The starting design is a nanobody that sits against a largely helical face of an anti-sigma factor antagonist from Nitrospirota, holding it mainly through CDR1 and CDR3.

Target sequence: MVDVVVRSVKGATVVDLHGRLDYRARWQLKAVINQCCLTEPEHLIVNLEDVTFIDSAGLGFLVLAYLRFTGLKRRMTWIQPKGAMATVFDDLRLRELVPIFTTEQEALAIV

Starting binder sequence: QVQLVESGGGLVQAGGSLRLSCAASGFTYLRLMSRWYRQAPGKEREWVAAITGRNGSTYYADSVKGRFTISRDNAKNTVYLQMNSLKPEDTAVYYCNVLRLDEDYDLGPYWGQGTQVTVSA

Predicted complex (target, then binder):
């Protein structure tokens, strides 16, 4: 299960994800992303800092959300997970696909 | 499942050139990136080059920048690595890798079996 908190910060929308990003989280993530698309934020930040597990399904959905949001000419960035989960992102070299930052402050600075 | 077959490896003198090919079959939902990695004996596998599926942007490890060129032929589902000015330290097994979404939208890498490149002094 994944817990989701949505907040507004400095003209961006931040989606805080906590827990497990696996196949079961797809419906929760889909609902949150659809709602963010309807509210039309110029910058959506997906905060993965407190994600404790990510599998191929969770990553696939995050990438699809990125492609969908940027296809609408809106900006999406990610804040990377901590510790061992960050290694998964490095091994896959996801920074070549998605703007990924280490802190919320860095993500907010790109305006 | 996608299958990747590398070819074009071999023995070459320092300063020489080789062109590696990676042919893909059994293609799936969305190919995001194609990449080359290499692994020298006794060392960890290291990334060499990448090309993105959508816009064709290319990226290189510092150790090969200016000497290697990654390219793609979409009609043949084939990715290439042109290797020029080869050095003995380029000796390794070279692996093709594809990052893709499958039909269940799972993100994952697929690996080829590798092709040996040996550069003699």
């Amino acid at each position: 299960m994944v817990d989701v908190v949505v907040r507004s910060v400095k003209g961006a929308t931040v989606v805080d994800l906590h827990g497990r990003l696996d196949y079961r989280a797809r419906w929760q993530l889909k609902a949150v992303i659809n709602q963010c698309c309807l509210t039309e934020p110029e910058h959506l930040i997906v905060n993965l800092e407190d994600v404790t597990f990510i599998d191929s399904a969770g990553l696939g959905f995050l990438v699809l959300a990125y492609l969908r949001f940027t296809g609408l000419k809106r900006r999406m960035t990610w804040i990377q997970p901590k510790g061992a989960m960050a290694t998964v992102f490095d091994d896959l070299r996801l920074r070549e696909l998605v703007p990924i930052f280490t802190t919320e402050q860095e993500a907010l600075a790109i305006v | 499942q996608v299958q990747l077959v590398e070819s074009g490896g071999g023995l070459v003198q320092a300063g020489g050139s080789l062109r590696l090919s990676c042919a893909a079959s059994g293609f799936t939902y969305l190919r995001l990136m194609s990449r080359w990695y290499r692994q020298a004996p006794g060392k960890e596998r290291e990334w060499v080059a990448a090309i993105t599926g959508r816009n064709g942007s290319t990226y290189y490890a510092d150790s090969v920048k200016g000497r290697f060129t990654i390219s793609r032929d979409n009609a043949k589902n084939t990715v290439y690595l042109q290797m020029n000015s080869l050095k003995p330290e380029d000796t390794a097994v070279y692996y093709c890798n594809v990052l893709r979404l499958d039909e269940d939208y799972d993100l994952g890498p697929y690996w080829g079996q590798g092709t040996q490149v040996t550069v003699s002094a």

The structures and binding effects described here all come from computation, not experiment. Numbering runs sequentially along each chain and follows no antibody scheme.

In the binder's CDR1, Leu32 rests on target Val63 and Leu97, Met33 lies against Glu96, and Arg35 hydrogen-bonds to the Leu92 backbone. Framework Trp47 meets target Arg93. In CDR3, Leu101 covers target Gly60 and Leu64, Tyr105 touches Leu64, Asp106 lies on Ser56 and Ala57, and Pro109 meets Leu92. Binder Leu107 contacts target Leu59 and shares a backbone-to-backbone hydrogen bond with Ser56.

The first variant changes methionine 33, which lies against target Glu96, to tyrosine. The edit is computed to be strongly unfavorable, and no reliable binding pose emerges. A rigid aromatic ring may be too bulky for this space.

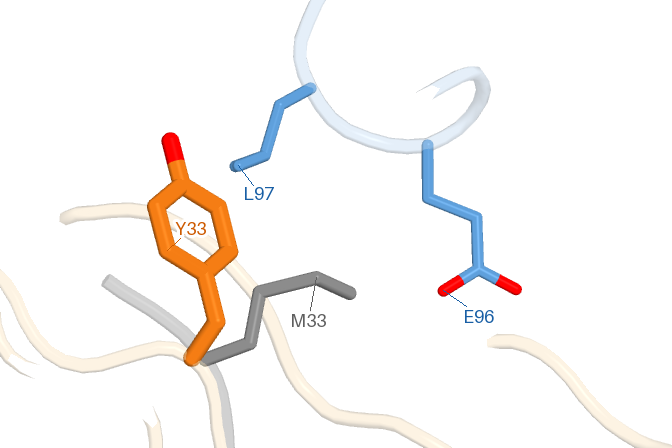
Methionine 33 to tyrosine, overlaid on the earlier pose near Glu96 and Leu97, with the old side chain gray, the new orange and target residues blue. The close-ups each come from a single predicted structure, whose polar contacts are dashed; the text follows the consensus of the predictions, so the two can differ.

Tyrosine 105 to proline replaces a CDR3 ring that touches target Leu64. The computed effect is highly unfavorable, leaving the binder's placement uncertain. Proline removes the aromatic surface and restricts the backbone, either of which could unsettle the loop.

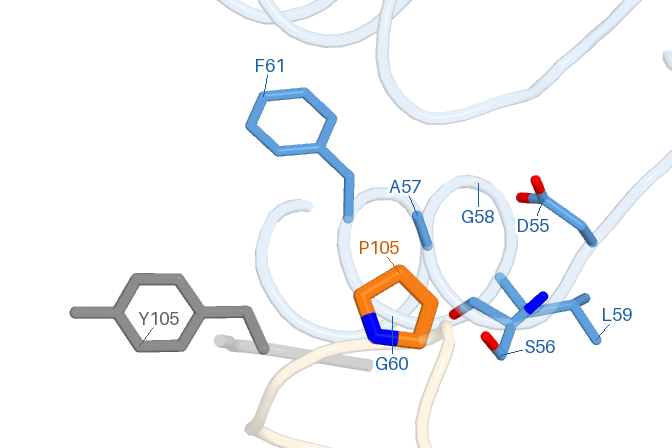
Tyrosine 105 to proline, overlaid on the earlier pose beside target Asp55 through Phe61.

Leucine 107 to isoleucine alters the residue that bonds to target Ser56 and contacts Leu59. This is computed to be very unfavorable, with no dependable pose. Moving the branch closer to the main chain may disturb the backbone hydrogen bond or the fit beside it.

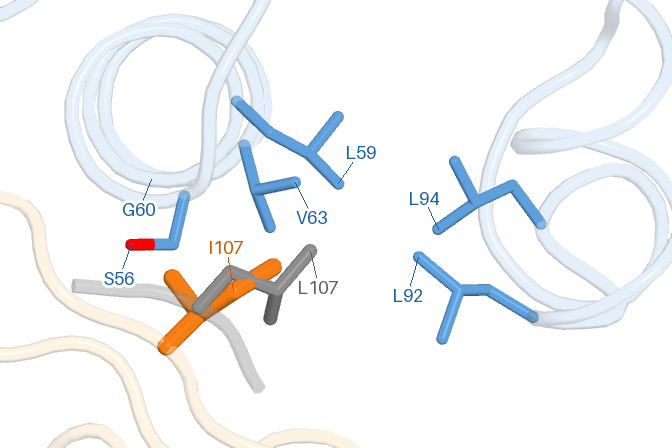
Leucine 107 to isoleucine, near target Ser56, Leu59 and Val63.

One variant combines methionine 33 to tyrosine, threonine 52 to isoleucine, leucine 99 to glycine and aspartate 104 to glutamate. Met33 contacts target Glu96, Thr52 grazes it, Leu99 brushes Leu92 and Leu94, and Asp104 has no consistent partner. The set is computed to be strongly unfavorable and cannot be placed reliably. Tyr33, already damaging alone, could suffice to explain this.

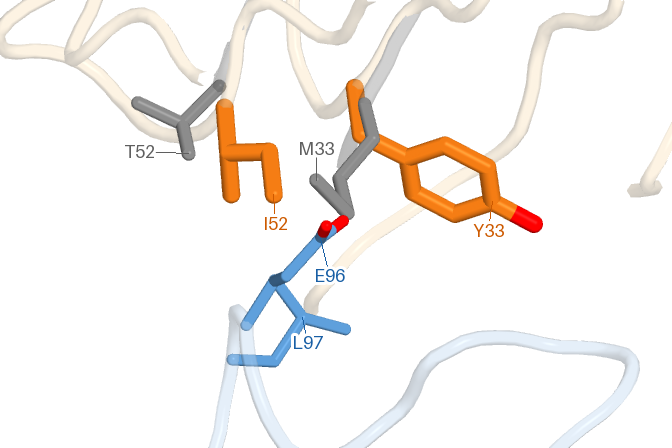
Methionine 33 to tyrosine and threonine 52 to isoleucine, overlaid on the earlier pose near target Glu96 and Leu97.

Arginine 35 to histidine comes with three CDR2 edits: alanine 50 to phenylalanine, threonine 52 to histidine and tyrosine 59 to isoleucine. Arg35 bonds to the target's Leu92 backbone, while the others only skim Glu96. The prediction is heavily unfavorable, and the pose is unresolved. Lost arginine reach and crowding near Glu96 are both plausible causes.

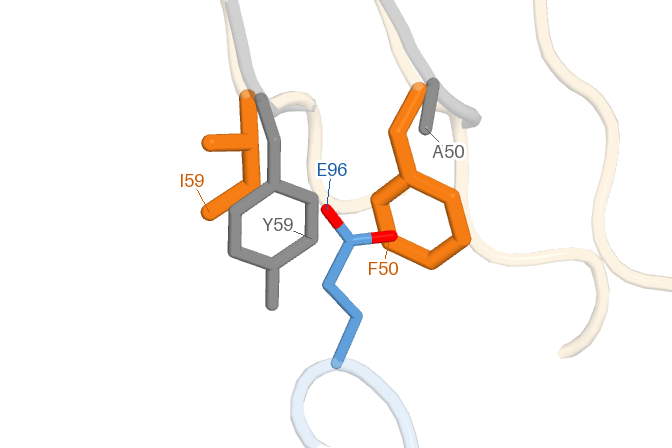
Tyrosine 59 to isoleucine and alanine 50 to phenylalanine, overlaid on the earlier pose beside target Glu96.

Threonine 52 to asparagine changes a single CDR2 residue that grazes target Glu96. It is computed to be strongly favorable, and this variant becomes the running best. Asn52 hydrogen-bonds to the Glu96 backbone. Binder Arg35 gains a salt bridge with Glu96 and a bond to the target's Arg93 backbone, though it also nears that residue's positive charge. The longer amide probably reaches backbone that threonine cannot, settling the neighboring polar network.

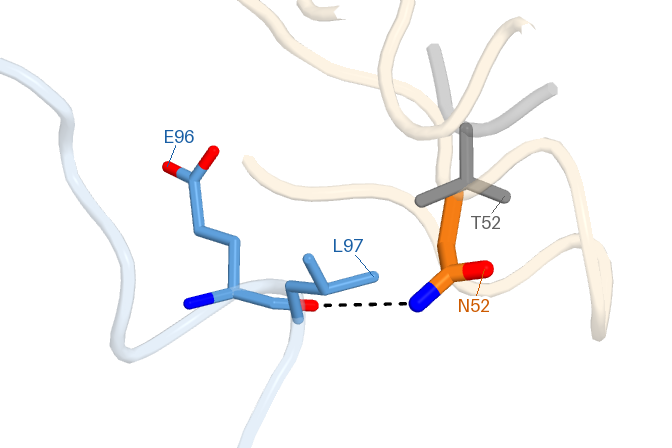
Threonine 52 to asparagine, beside target Glu96 and Leu97.

With Asn52 carried forward, the next variant changes methionine 33 to isoleucine, arginine 54 to isoleucine, tyrosine 105 to phenylalanine and glycine 108 to phenylalanine. Met33 touches target Glu96 and Leu97, Arg54 contacts Leu67 and bonds to Thr70, Tyr105 meets Leu64, and Gly108 has no regular contact. Together the edits are computed to be unfavorable.

The binder shifts: Ile33 meets target Leu67 and Leu97, Ile54 meets Leu64, Leu67 and Arg68, Phe105 moves to Phe61, and Phe108 finds no steady partner. Binder Tyr37 now touches Arg93 and bonds to Glu96, but Arg35 loses its salt bridge and Leu32 leaves Leu97. The new contacts apparently do not repay the losses.

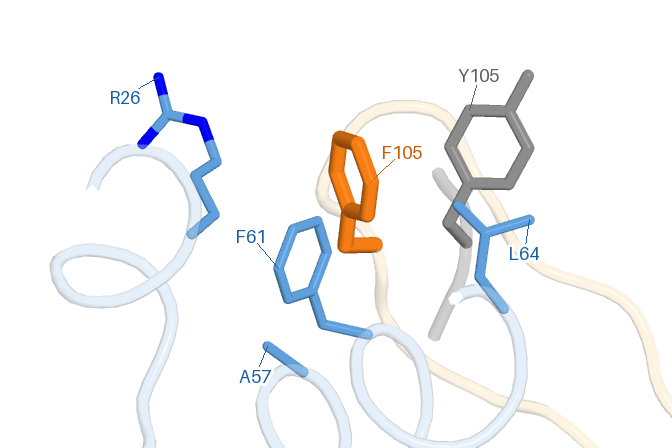
Tyrosine 105 to phenylalanine, near target Arg26, Ala57, Phe61 and Leu64.

Asparagine 52 to phenylalanine replaces the amide bonded to the target's Glu96 backbone. The computed result is sharply unfavorable, without a trustworthy pose. A phenyl ring cannot supply that bond and may crowd the site.

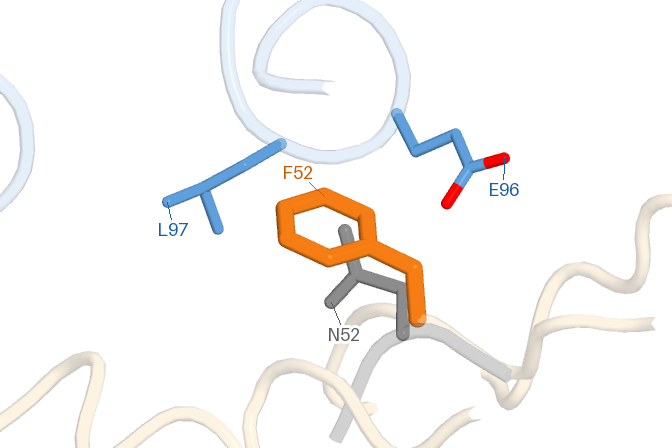
Asparagine 52 to phenylalanine, overlaid on the earlier pose near target Glu96 and Leu97.

Methionine 33 to valine shortens the side chain lying on target Glu96 and Leu97. This is computed to be roughly neutral, so the running best keeps methionine. Valine retains both contacts, and binder Ala50 closes onto Glu96, suggesting that a compact aliphatic residue is enough here.

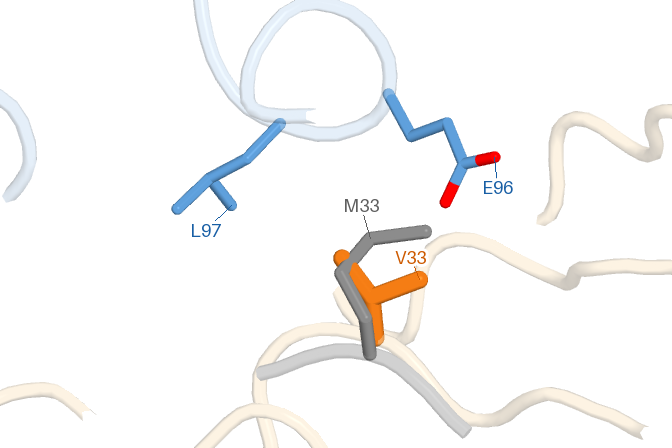
Methionine 33 to valine, beside target Glu96 and Leu97.

Tyrosine 29 to glycine removes a CDR1 ring with no persistent target contact. The edit is computed to be unfavorable. Gly29 likewise has no partner; binder Tyr105 gains target Phe61, and Asp106 trades its packing against Ser56 and Ala57 for a hydrogen bond to Ser56. These contacts do not readily explain the result, though glycine may loosen CDR1.

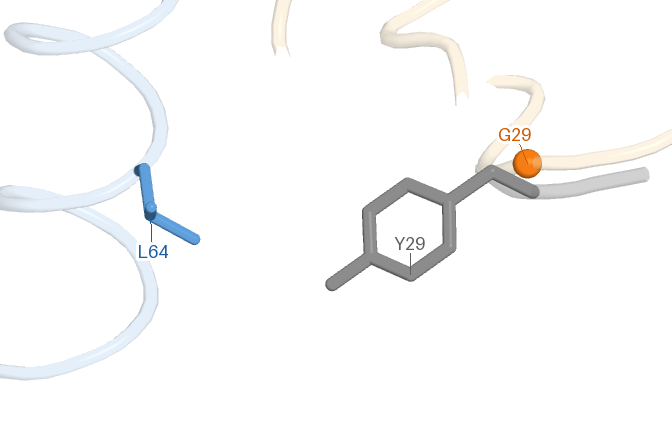
Tyrosine 29 to glycine, with target Leu64.

Arginine 35 to serine shortens the residue that bonds to the target's Leu92 and Arg93 backbones and pairs with Glu96. A large unfavorable effect is computed, and no clear pose remains. Serine is uncharged and presumably too short to span these partners.

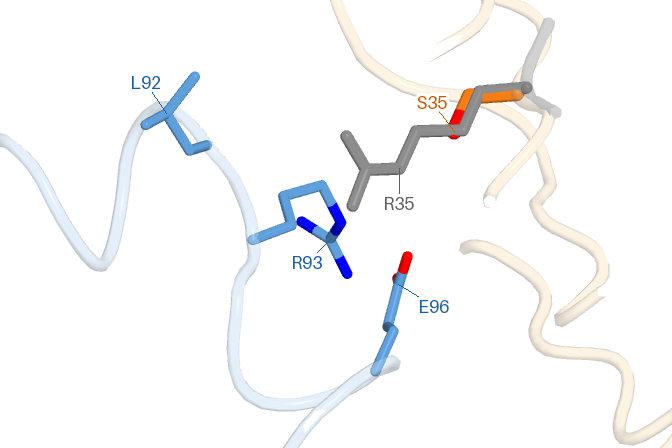
Arginine 35 to serine, overlaid on the earlier pose near target Leu92, Arg93 and Glu96.

Asparagine 52 to threonine is combined with asparagine 55 to glycine, arginine 100 to glutamate and tyrosine 105 to phenylalanine. Asn52 bonds to target Glu96 and Tyr105 touches Leu64; the other two lack stable contacts. The variant is computed to be strongly unfavorable. Phe105 keeps Leu64 and binder Leu32 regains Val63, but Thr52 loses the backbone bond, and Arg35 loses its links to Arg93 and Glu96. This mirrors the earlier gain and suggests position 52 as the cause, without isolating it.

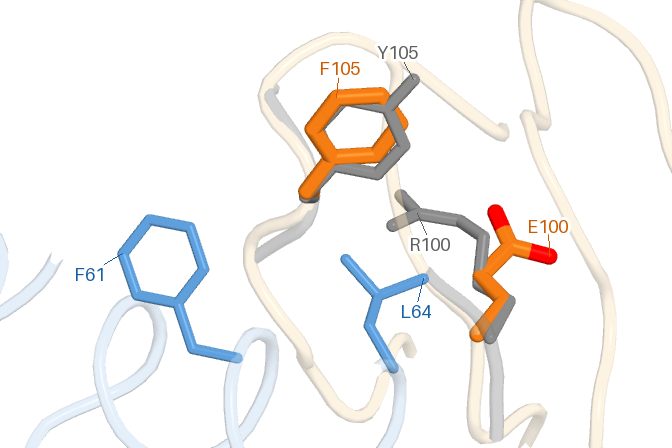
Tyrosine 105 to phenylalanine and arginine 100 to glutamate, with target Phe61 and Leu64.

Another variant changes leucine 30 to threonine, methionine 33 to proline, arginine 35 to isoleucine and leucine 107 to arginine. Leu30 brushes target Leu67, Met33 and Arg35 engage the Glu96 region, and Leu107 holds Ser56, Leu59 and Val63. The outcome is computed to be very unfavorable, with no settled placement. Removing the salt bridge and putting a charge against nonpolar surface could both contribute.

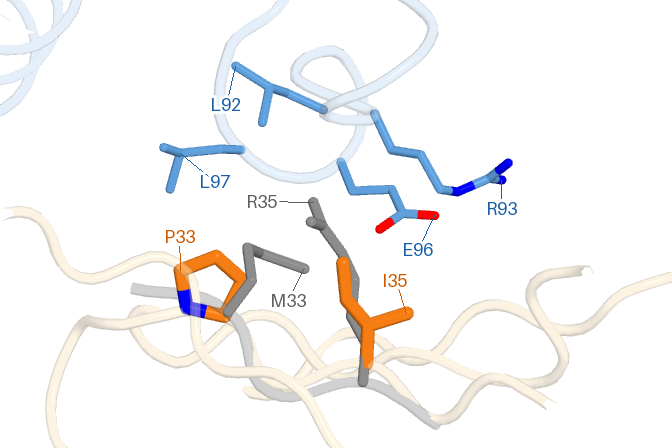
Arginine 35 to isoleucine and methionine 33 to proline, overlaid on the earlier pose near target Leu92, Arg93, Glu96 and Leu97.

Leucine 32 to tyrosine accompanies arginine 35 to tyrosine, alanine 50 to valine and leucine 101 to serine. Leu32 touches target Leu97, Arg35 links Leu92, Arg93 and Glu96, Ala50 skims Glu96, and Leu101 covers Gly60 and Leu64. Computed to be highly unfavorable, the combination yields no credible pose. It probably weakens the polar and hydrophobic contacts at once.

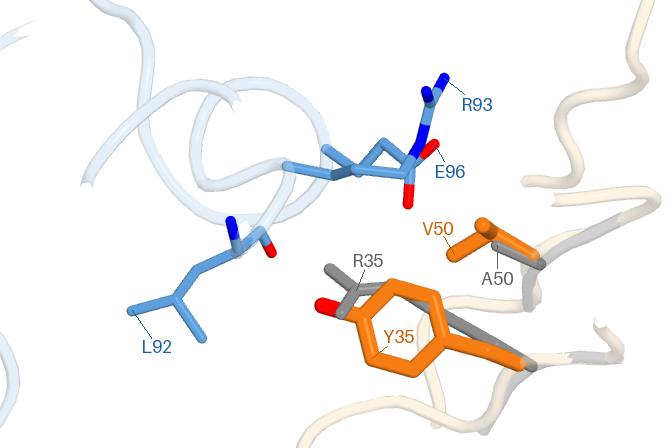
Arginine 35 to tyrosine and alanine 50 to valine, overlaid on the earlier pose near target Leu92, Arg93 and Glu96.

Leucine 107 to glycine removes the side chain resting on target Leu59 and Val63, beside the Ser56 backbone bond. This is computed to be strongly unfavorable, and the pose becomes uncertain. Glycine can still form backbone bonds, so this result and the isoleucine one suggest that leucine's particular shape matters.

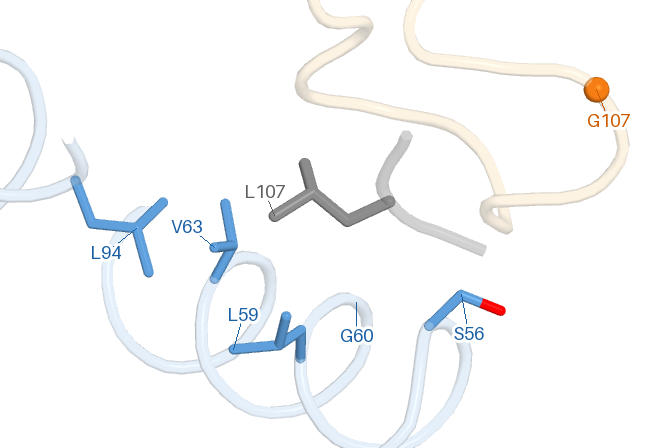
Leucine 107 to glycine, overlaid on the earlier pose near target Ser56, Leu59 and Val63.

Leucine 30 to isoleucine is joined by glycine 53 to leucine, leucine 101 to isoleucine and aspartate 106 to alanine. Leu30 brushes target Leu67, Gly53 has no lasting contact, Leu101 covers Gly60 and Leu64, and Asp106 lies on Ser56 and Ala57. The set is computed to be favorable, and all four edits enter the running best.

Ile30 settles onto Leu67, Ile101 adds Val63, Ala106 keeps only Ser56, and Leu53 remains unengaged. Binder Leu32 gains target Val63 and Tyr105 gains Phe61, while Arg54 loses its bond to Thr70. Fuller coverage of the hydrophobic helix face is a likely reason, though no single edit can be credited.

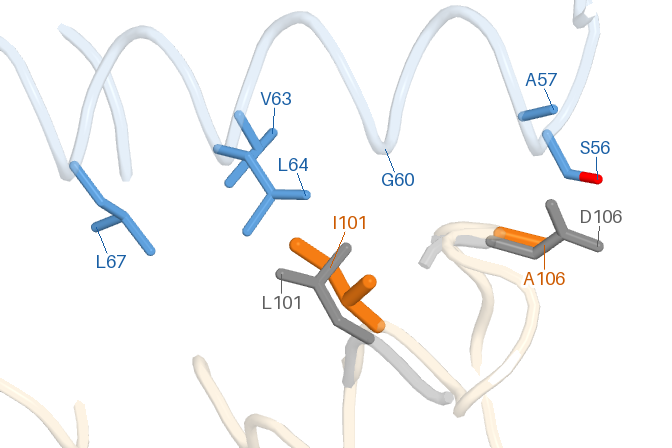
Leucine 101 to isoleucine and aspartate 106 to alanine, near target Ser56, Gly60, Val63 and Leu64.

The next variant changes tyrosine 29 to threonine, tyrosine 59 to tryptophan, leucine 99 to tyrosine and leucine 107 to isoleucine. Tyr29 grazes target Leu64, Tyr59 now lies on Glu96 and bonds to its backbone, Leu99 skims Leu92, Leu94 and Leu97, and Leu107 holds Ser56, Leu59 and Val63. The computed effect is heavily unfavorable, with no reliable pose. Ile107, previously harmful alone, is a likely contributor.

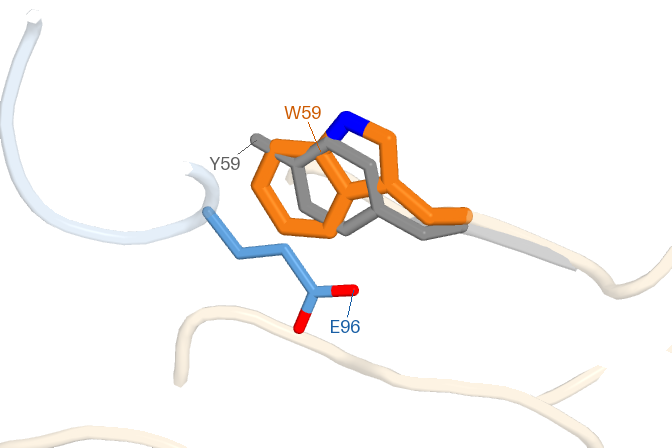
Tyrosine 59 to tryptophan, overlaid on the earlier pose beside target Glu96.

Arginine 35 to glutamate comes with asparagine 52 to aspartate, leucine 99 to asparagine and leucine 107 to isoleucine. Arg35 and Asn52 both grip target Glu96, Leu99 brushes the nearby target leucines, and Leu107 holds Ser56, Leu59 and Val63. These edits are computed to be very unfavorable and leave the placement unresolved. Two new acids may repel Glu96, compounding the cost of Ile107.

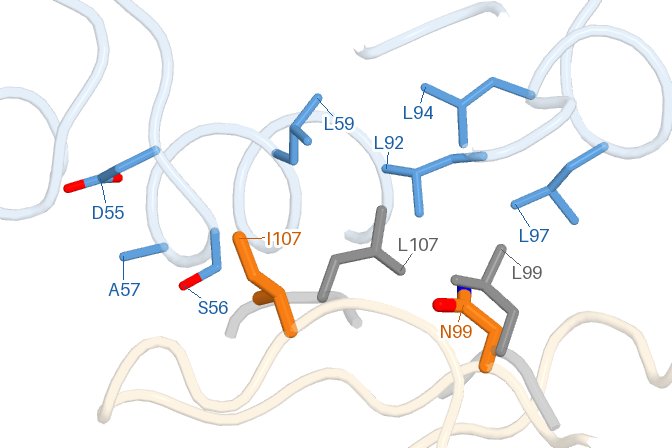
Leucine 107 to isoleucine and leucine 99 to asparagine, overlaid on the earlier pose near target Ser56, Leu59, Leu92 and Leu94.

Leucine 32 to tryptophan is combined with leucine 99 to phenylalanine, isoleucine 101 to phenylalanine and proline 109 to threonine. Leu32 contacts target Val63, Leu67 and Leu97, Ile101 covers Gly60, Val63 and Leu64, and Leu99 and Pro109 lightly touch the Leu92 region. The prediction is strongly unfavorable, and no dependable pose is found. Three added aromatic side chains may overfill the interface.

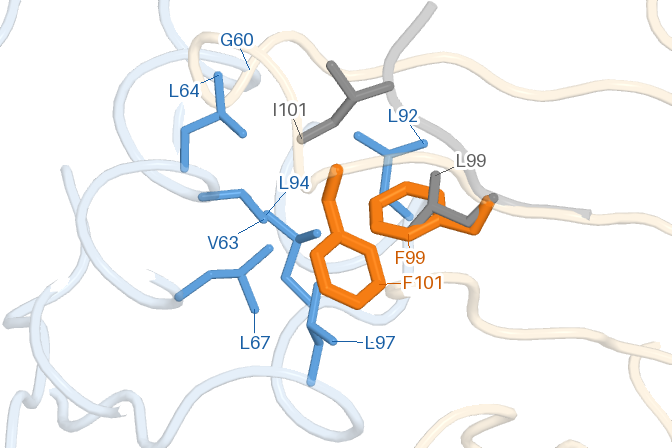
Isoleucine 101 to phenylalanine and leucine 99 to phenylalanine, overlaid on the earlier pose near target Gly60, Val63, Leu64 and Leu92.

The best design overall carries Ile30, Asn52, Leu53, Ile101 and Ala106. It is computed to be far more favorable than the start, and its interface is predicted with confidence.

Final binder sequence: QVQLVESGGGLVQAGGSLRLSCAASGFTYIRLMSRWYRQAPGKEREWVAAINLRNGSTYYADSVKGRFTISRDNAKNTVYLQMNSLKPEDTAVYYCNVLRIDEDYALGPYWGQGTQVTVSA

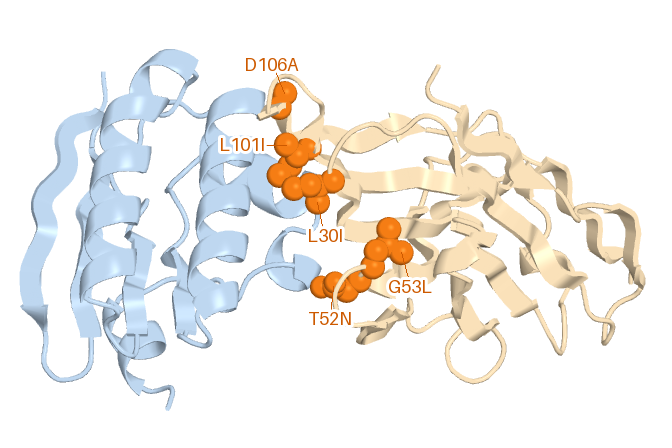
The final complex, with the target pale blue, the binder pale orange and side chains that differ from the start as orange spheres.

Against this target, the predictions favor a polar grip around Glu96 beside close nonpolar packing along the helix from Ser56 to Leu67. The grip calls for a long, positive arginine at binder position 35, reaching both Glu96 and the Leu92 and Arg93 backbones. Asparagine at 52, the only individually isolated gain, bonds to the Glu96 backbone, as does binder Tyr59. Position 33 accepts methionine or valine.

Along the helix, the predictions favor aliphatic side chains at binder positions 30, 32 and 101, an aromatic ring at 105, and leucine at 107 with its backbone bond to target Ser56. They disfavor aromatic bulk at 33 or 52, shortening Arg35, proline at 105, isoleucine or glycine at 107, and glycine at 29. Acids facing Glu96 and large rings at 32, 99 or 101 also appear best avoided, although that evidence comes only from combined edits.